The target is a DUF1320 domain-containing protein from Candidatus Bathyarchaeota.

Target sequence: MGYASLEMVKERLGLDPSDTSRDEVLQAKIASADAFIDNLLKPYVEVPLANPPQMVRDASADLAAALFEEDRLAGGGGSQDKIHVWRRRALEALEAYIRETFGGYYTSTESLKGGGVG

Starting binder: SDETVTLTGFKTKNNILTVLISSEEGDLLASAFLDLTEHNFGGIILSEAELTDIYGNERPASFVFDEKTGKVAQISFDEFEELVKELQ

The two are predicted to dock like this:
């Protein structure tokens, strides 16, 4: 199915696991998160991962939760702080996974002037 | 208005640099794959790549990578074209 389970995402969002009213939307967010993760990992390994390690599963759940929370934020609810936490954790997990599993990297910091990341 | 981002490059396969792009707060924003054989001038690589955000949107972006220092940066298309001409 996906790297994250519905239970993992519901836990992050504070949703009751037995409440299935949002399952279709949550599955769509998991699919979007997994598409990004697959695109990121495909230079290194055959995707989708048959046995995703916990850090990849956690990254999927964090991204899916962030995507769902953004919808809540747009609707007048939601928390920008939670979105930032989840997006940061997902980055850290994916960087660590790539570094630990495949090795070899370069790092840099740069300010974008007028170009922007959309 | 300009935003500050952090680019983290990973080189683990022949001639591809994977770039993860994050906000100042460390929020994952996007990724790109640079072809390190594109416009390679003594270890200064200029590459046009598709920048993919976490929502699945793709757009072209231009990058410079200095293989010796490990520094990677996004640059404008105009800067990309000028550097290609200048370094030929």
């Amino acid at each position: 199915m996906g790297y994250a389970s519905l239970e993992m995402v519901k836990e992050r969002l504070g949703l009751d696991p037995s409440d299935t009213s949002r399952d279709e939307v949550l599955q769509a967010k998991i699919a979007s998160a997994d598409a990004f993760i697959d695109n990121l990992l495909k230079p290194y390994v055959e995707v989708p991962l048959a046995n995703p390690p916990q850090m990849v599963r956690d990254a999927s759940a964090d991204l899916a939760a962030a995507l769902f929370e953004e919808d809540r934020l747009a609707g007048g609810g939601g928390s920008q702080d939670k979105i930032h936490v989840w997006r940061r954790r997902a980055l850290e997990a994916l960087e660590a996974y790539i570094r630990e599993t495949f090795g070899g990297y370069y790092t840099s910091t740069e300010s974008l002037k007028g170009g922007g990341v959309g | 208005s300009d935003e500050t981002v952090t680019l983290t490059g990973f080189k683990t396969k022949n001639n591809i640099l994977t770039v993860l792009i994050s906000s100042e707060e460390g929020d994952l924003l996007a990724s790109a794959f640079l072809d390190l054989t594109e416009h390679n001038f003594g270890g200064i690589i200029l590459s046009e790549a598709e920048l993919t955000d976490i929502y699945g949107n793709e757009r072209p972006a231009s990058f410079v990578f200095d293989e010796k220092t490990g520094k990677v940066a996004q640059i404008s298309f105009d800067e990309f074209e000028e550097l290609v001409k200048e370094l030929q």

All structures and binding effects here are computed predictions, not experimental findings.

The first mutant carries V5I and I54M. Binder V5 grazes target T109, E110, S111 and V117, while I54 rests on target F36 and R87. Predicted binding is greatly diminished relative to the starting baseline. M54 trades R87 for target L63, which binder L28 loses, so methionine may intrude on its neighbour's site.

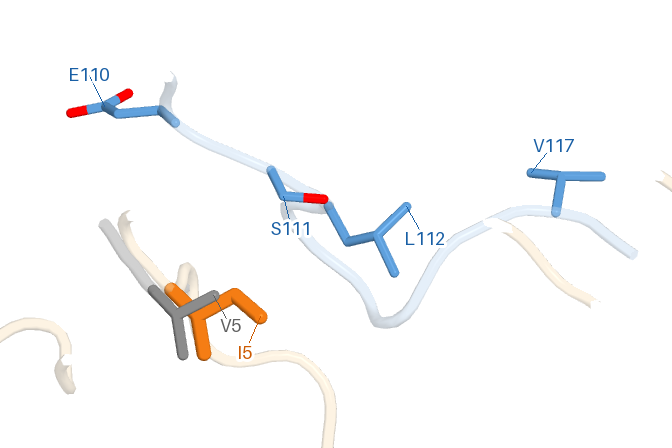
V5I beside target E110, S111, L112 and V117, with the old side chain gray, the new one orange and target residues blue. The close-ups each come from a single predicted structure, whose polar contacts are dashed; a bond that most other predictions lack is treated as absent in the text.

Next come T12V and S31T. Binder loop residue T12 touches target Y44 and F102, and strand residue S31 meets target F36. This variant is predicted to bind far worse. Both positions keep their partners, while the binder's first strand rearranges its backbone pairing with the target. The contacts offer no clear cause.

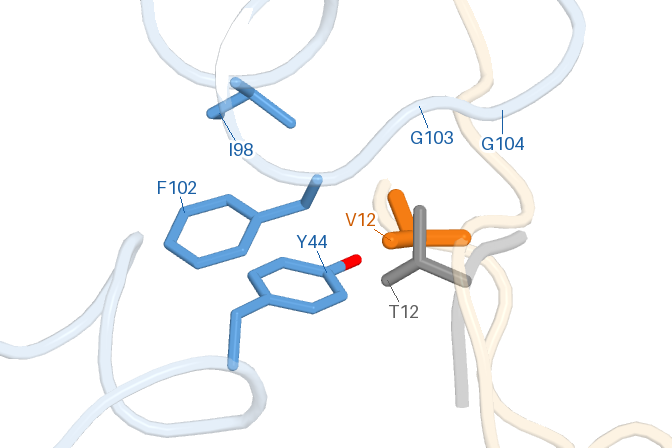
T12V near target Y44, I98, F102 and G103.

K13Q is paired with Y55E. Binder K13 has no lasting contact, whereas Y55 lies against target L67 and E70, hydrogen-bonding to the latter. The mutant should bind less avidly than the baseline. E55 keeps L67 but brings a negative charge near E70, making repulsion a likely cost.

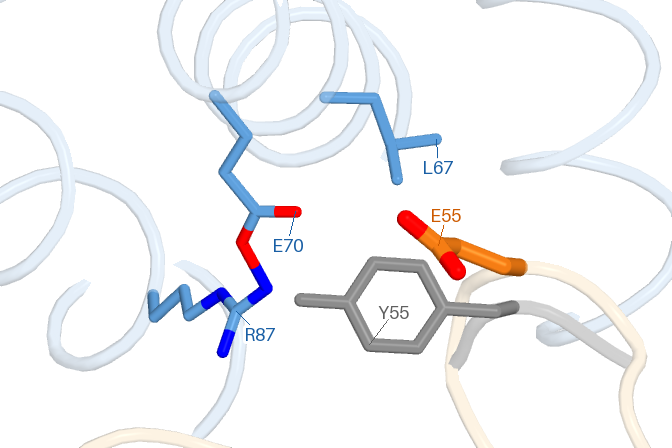
Y55E with target L67, E70 and R87.

Here V5T and K13D are examined. Binder V5 only brushes the target around E110, and K13 lacks a steady partner. Modelled binding is essentially unaffected, and the baseline stays. T5 remains peripheral and D13 unengaged, which probably explains the tolerance.

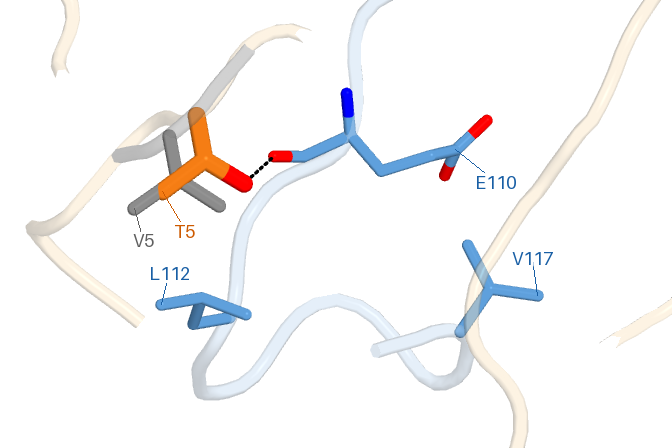
V5T beside target E110, L112 and V117.

L20I and L29P alter the binder's second and third strands, where L20 contacts target L40, L91 and E95, and L29 contacts target V117. The variant is predicted to bind much worse. I20 loses E95, P29 turns to target F36, R87 and L91, and binder D27 leaves target H84 and R87. Proline's constrained backbone may distort the preceding loop.

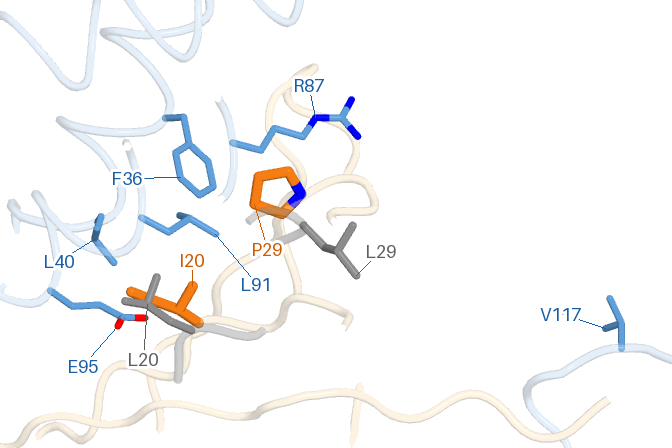
L20I and L29P among target F36, L40, R87, L91, E95 and V117.

D27E and L28M share a binder loop. D27 engages target H84 and R87, while L28 nestles against target F36, L63 and L91 and bonds to R87 through its backbone. This binder should hold the target less avidly than the baseline. E27 gains a salt bridge to R87, but M28 loses L63 and the backbone bonds, plausibly the greater effect.

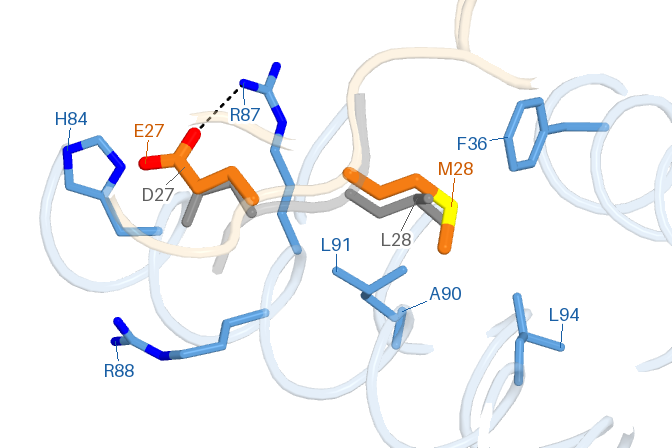
D27E and L28M with target F36, H84, R87, L91 and L94.

The swaps D2S and A30L change light contacts: D2 with target L112 and K113, and A30 with target F36. Computed binding is sharply diminished. The new side chains also make only glancing contacts, and the first strand's pairing shifts. Neither observation readily explains so large a drop.

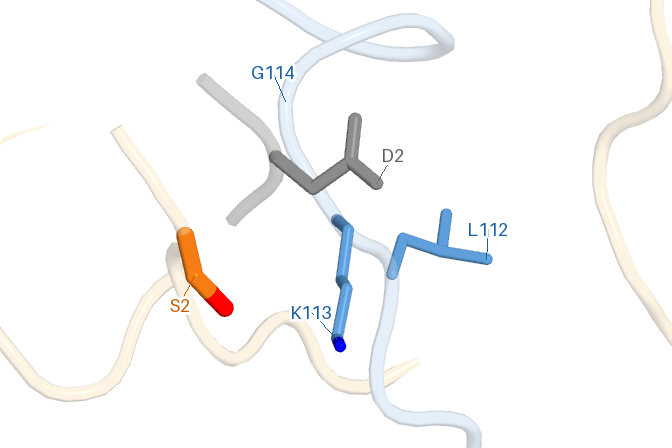
D2S near target L112, K113 and G114.

S31D comes with E67Q. Binder S31 sits against target F36, and E67 skims target Y106. The variant binds worse in the prediction. D31 adds target L40 and a hydrogen bond to target N39, while Q67 has no steady contact. Placing a carboxylate against hydrophobic residues may cost more than the bond returns.

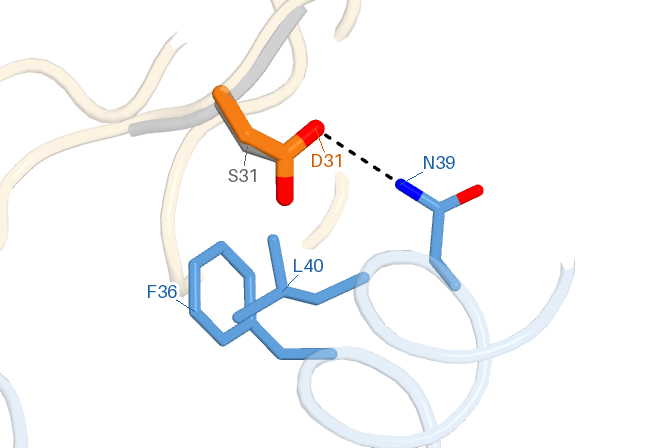
S31D with target F36, N39 and L40.

T6N and L28E follow. Binder T6 grazes target S108 to E110, and L28 fills the target's F36, L63 and L91 patch. The mutant should bind less avidly than the baseline. N6 stays peripheral, but in the altered pose E28 abandons the patch for a salt bridge with target K113. A charge probably suits that oily surface poorly.

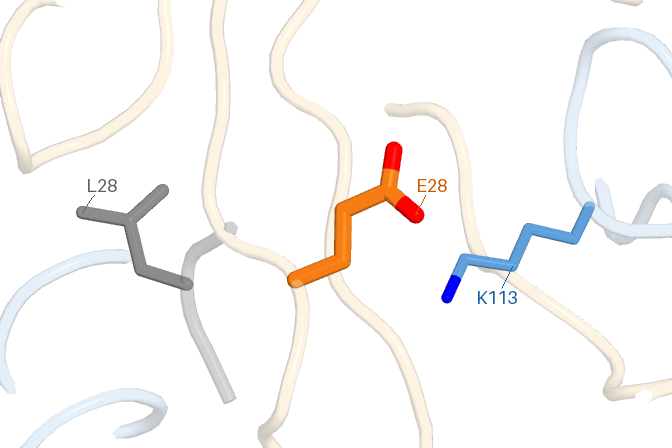
L28E and target K113, with the old binder overlaid on the new pose.

Here the swaps are A30R and K71H, at binder residues that lightly touch target F36 and S108, respectively. Predicted binding is greatly reduced. Both new side chains remain marginal, but binder L28 loses target F36 and L63. Bulk at position 30 may disturb the fit, consistent with the A30L mutant, though neither swap is tested alone.

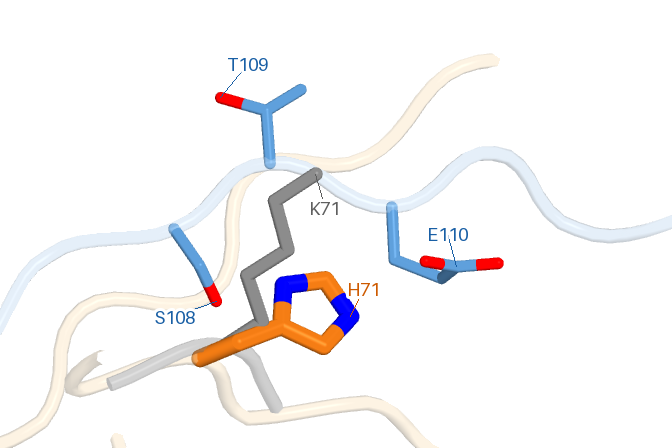
K71H beside target S108, T109 and E110.

L20M is combined with I54M. Binder L20 lies on target L40, L91 and E95, and I54 on target F36 and R87. The variant is expected to bind far worse. M20 loses E95, and M54 again takes target L63 from binder L28, which also loses a backbone bond to R87. Shape seems to matter here beyond hydrophobicity.

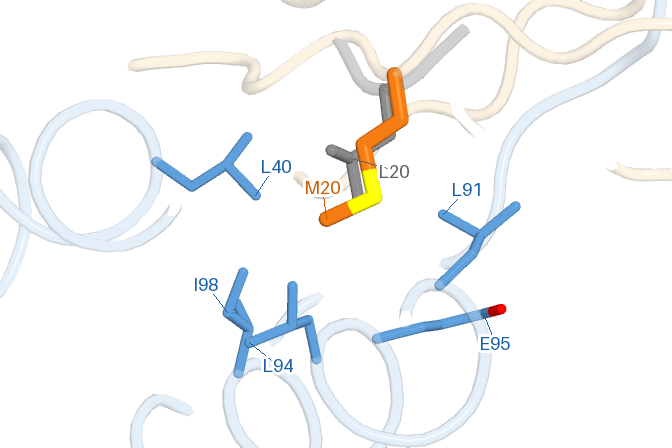
L20M among target L40, L91, L94, E95 and I98.

The next mutant has T12Q and G70A. Binder T12 contacts target Y44 and F102, while G70 brushes target Y106 and T107. It should bind about as avidly as the baseline and is not kept. Q12 retains Y44, A70 stays marginal, and the first strand loses backbone bonds to target Y106 and S108. That exact pairing therefore appears dispensable.

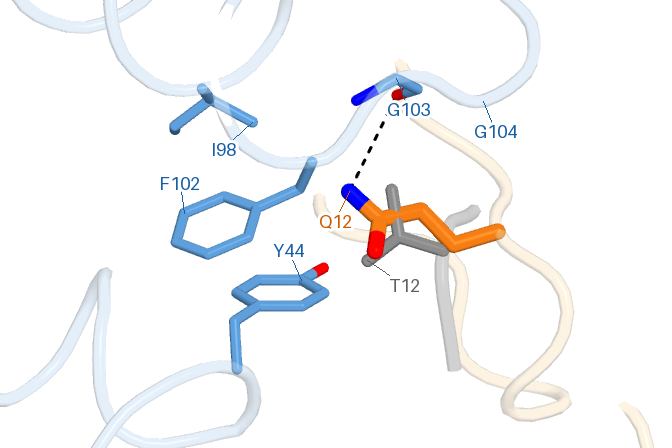
T12Q near target Y44, I98 and F102.

Now T8R and T12S are examined. Binder T8, in the first strand, hydrogen-bonds to target E95, and T12 touches target Y44 and F102. Predicted binding is enhanced, and both swaps enter the baseline. R8 forms a salt bridge with E95, while S12 keeps Y44. Charge pairing is a plausible reason, although the swaps are not separated.

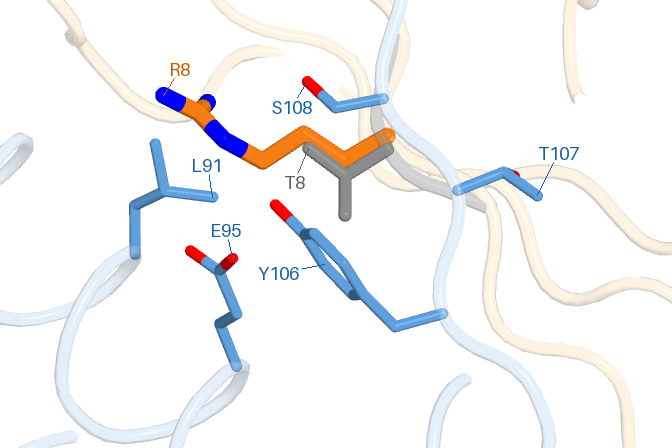
T8R with target L91, E95 and Y106.

R8F and L17Q replace the binder arginine paired with target E95 and a leucine with no steady target contact. The variant is predicted to bind worse than the new baseline. F8 leans on target L91, and Q17 grazes target T107. The added hydrophobic contact probably fails to repay the lost salt bridge.

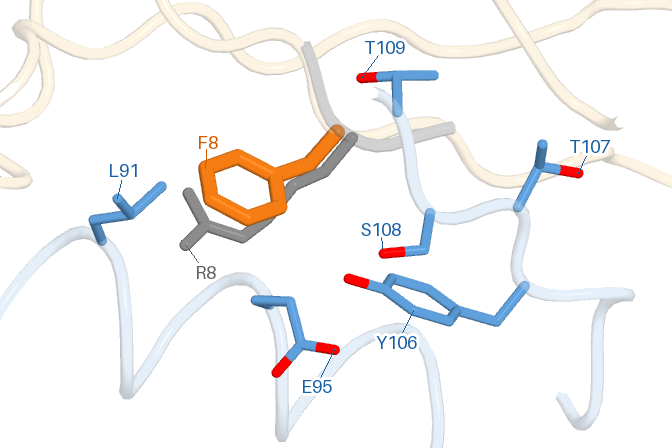
R8F with target L91, E95 and Y106.

F10Y accompanies S22R. Binder F10 sits against target E95, I98 and Y106, its backbone bonded to target Y44, and S22 just reaches target L91. The mutant should bind far less avidly than the baseline. No reliable bound arrangement emerges, so crowding by the added hydroxyl or the arginine is only a guess.

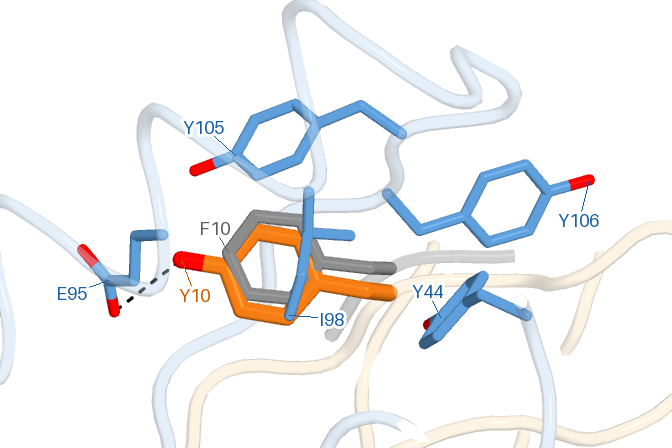
F10Y with target Y44, E95, I98, Y105 and Y106.

Here S1T and L17S are tried. Binder S1 skims target K113 and G114, while L17 has no regular target partner. Modelled binding is diminished. T1 brushes only G114 and S17 stays unengaged, so the interface does not explain the loss. Leucine may instead support the binder's own fold.

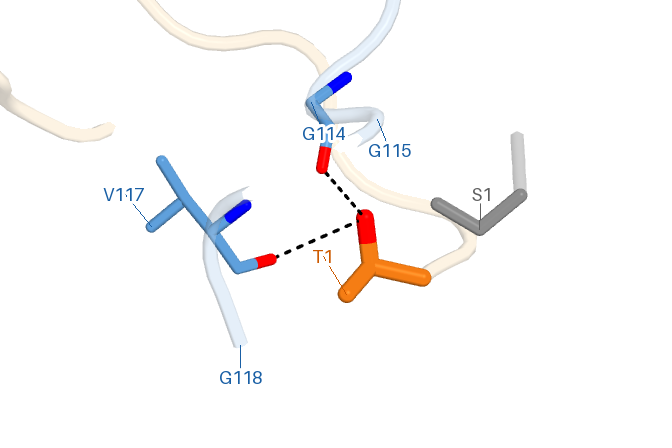
S1T near target G114, G115, V117 and G118, with the old binder overlaid on the new pose.

T6I is paired with Q74M. Binder T6 grazes target T109 and E110, while Q74 hydrogen-bonds to target K113 and, through its backbone, S111. The variant is predicted to bind better and becomes the baseline. I6 keeps the light contacts, binder M74 and I21 meet target V117, and binder E3 gains a backbone bond to target G114. Together the swaps may seat the target's tail more snugly.

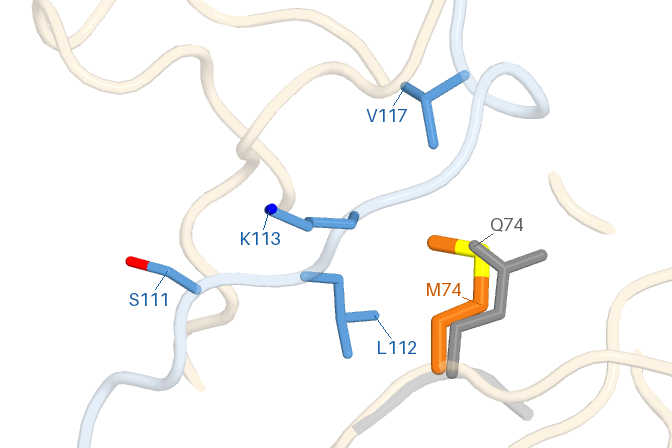
Q74M beside target S111, L112, K113 and V117.

L28I and Y55V alter binder loops, where L28 covers target F36, L63 and L91, and Y55 engages target L67 and E70. This binder should hold much less avidly than the baseline. I28 keeps the backbone bonds to target R87 but misses L63, while V55 loses E70 and scarcely reaches L67. Both replacements probably lack the necessary reach.

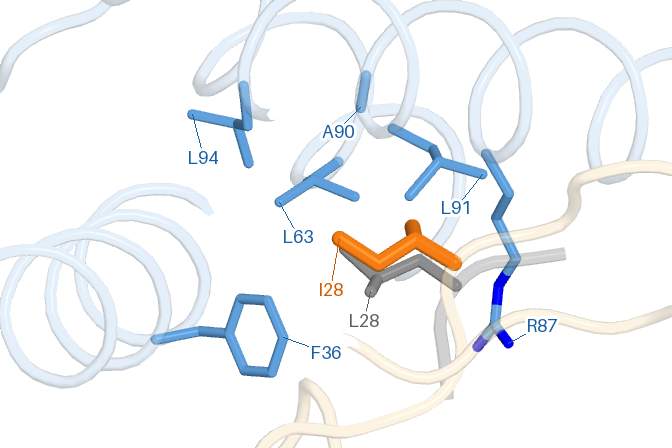
L28I among target F36, L63, R87 and L91.

Here T18L and F33H are examined. Binder T18 touches and hydrogen-bonds to target Y44, and F33 lies over target N39, L40 and P43. Predicted binding is enhanced, and both swaps are kept. L18 gives up the hydrogen bond but spans target L40, Y44 and I98. H33 preserves the ring's contacts and bonds to the backbone of N39 and L40. Fuller hydrophobic burial and the new polar bonds may both contribute.

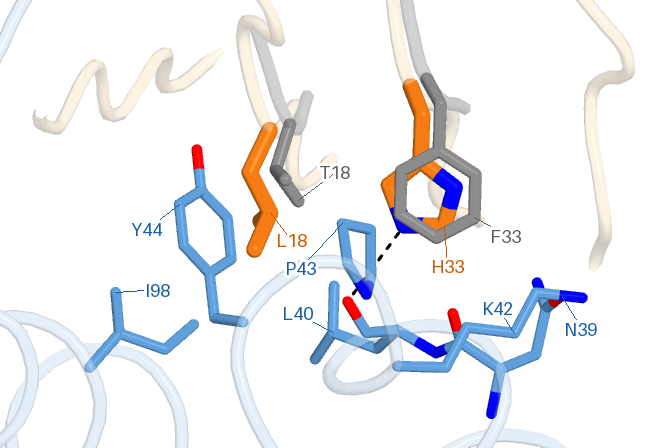
T18L and F33H with target N39, L40, P43, Y44 and I98.

The best design overall carries T6I, T8R, T12S, T18L, F33H and Q74M. It is predicted to bind far better than the start, with a confidently modelled interface.

Final binder: SDETVILRGFKSKNNILLVLISSEEGDLLASAHLDLTEHNFGGIILSEAELTDIYGNERPASFVFDEKTGKVAMISFDEFEELVKELQ

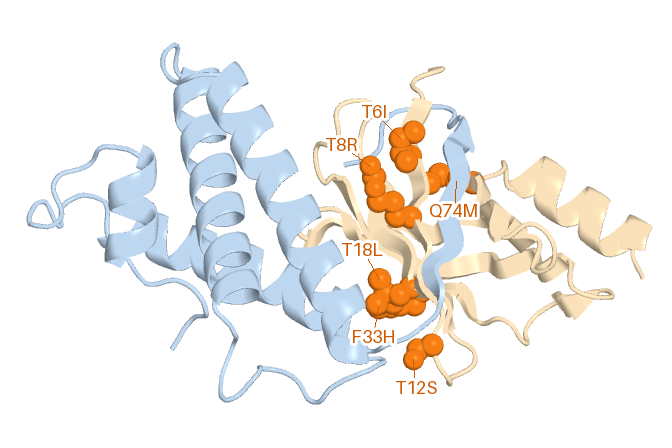
The whole final complex, with the target pale blue, the binder pale orange and side chains that differ from the start as orange spheres.

Against this target, the predictions favor a binder whose first strand pairs along target Y105 to S111 while hydrophobic side chains cover the helices. Binder L28 fits target F36, L63 and L91, and binder F10, L18 and L20 extend that cover across target L40, Y44 and I98. Binder I54 meets target F36 without displacing L28.

Around this core, they favor matched polar groups: a positive residue at binder position 8 for target E95, tyrosine at 55 for target L67 and E70, and a hydrogen-bonding ring at 33 for the backbone of target N39 and L40. Serine is accommodated at binder position 12, and isoleucine at 6 with methionine at 74 is favored as a pair near the target's tail.

The predictions disfavor mutants with acidic residues at binder positions 28, 31 or 55, proline at 29, bulk at 30, polar residues at 17, or reshaped hydrophobic side chains at 20, 28 and 54. Because every mutant carries two swaps, these single-position preferences remain inferences.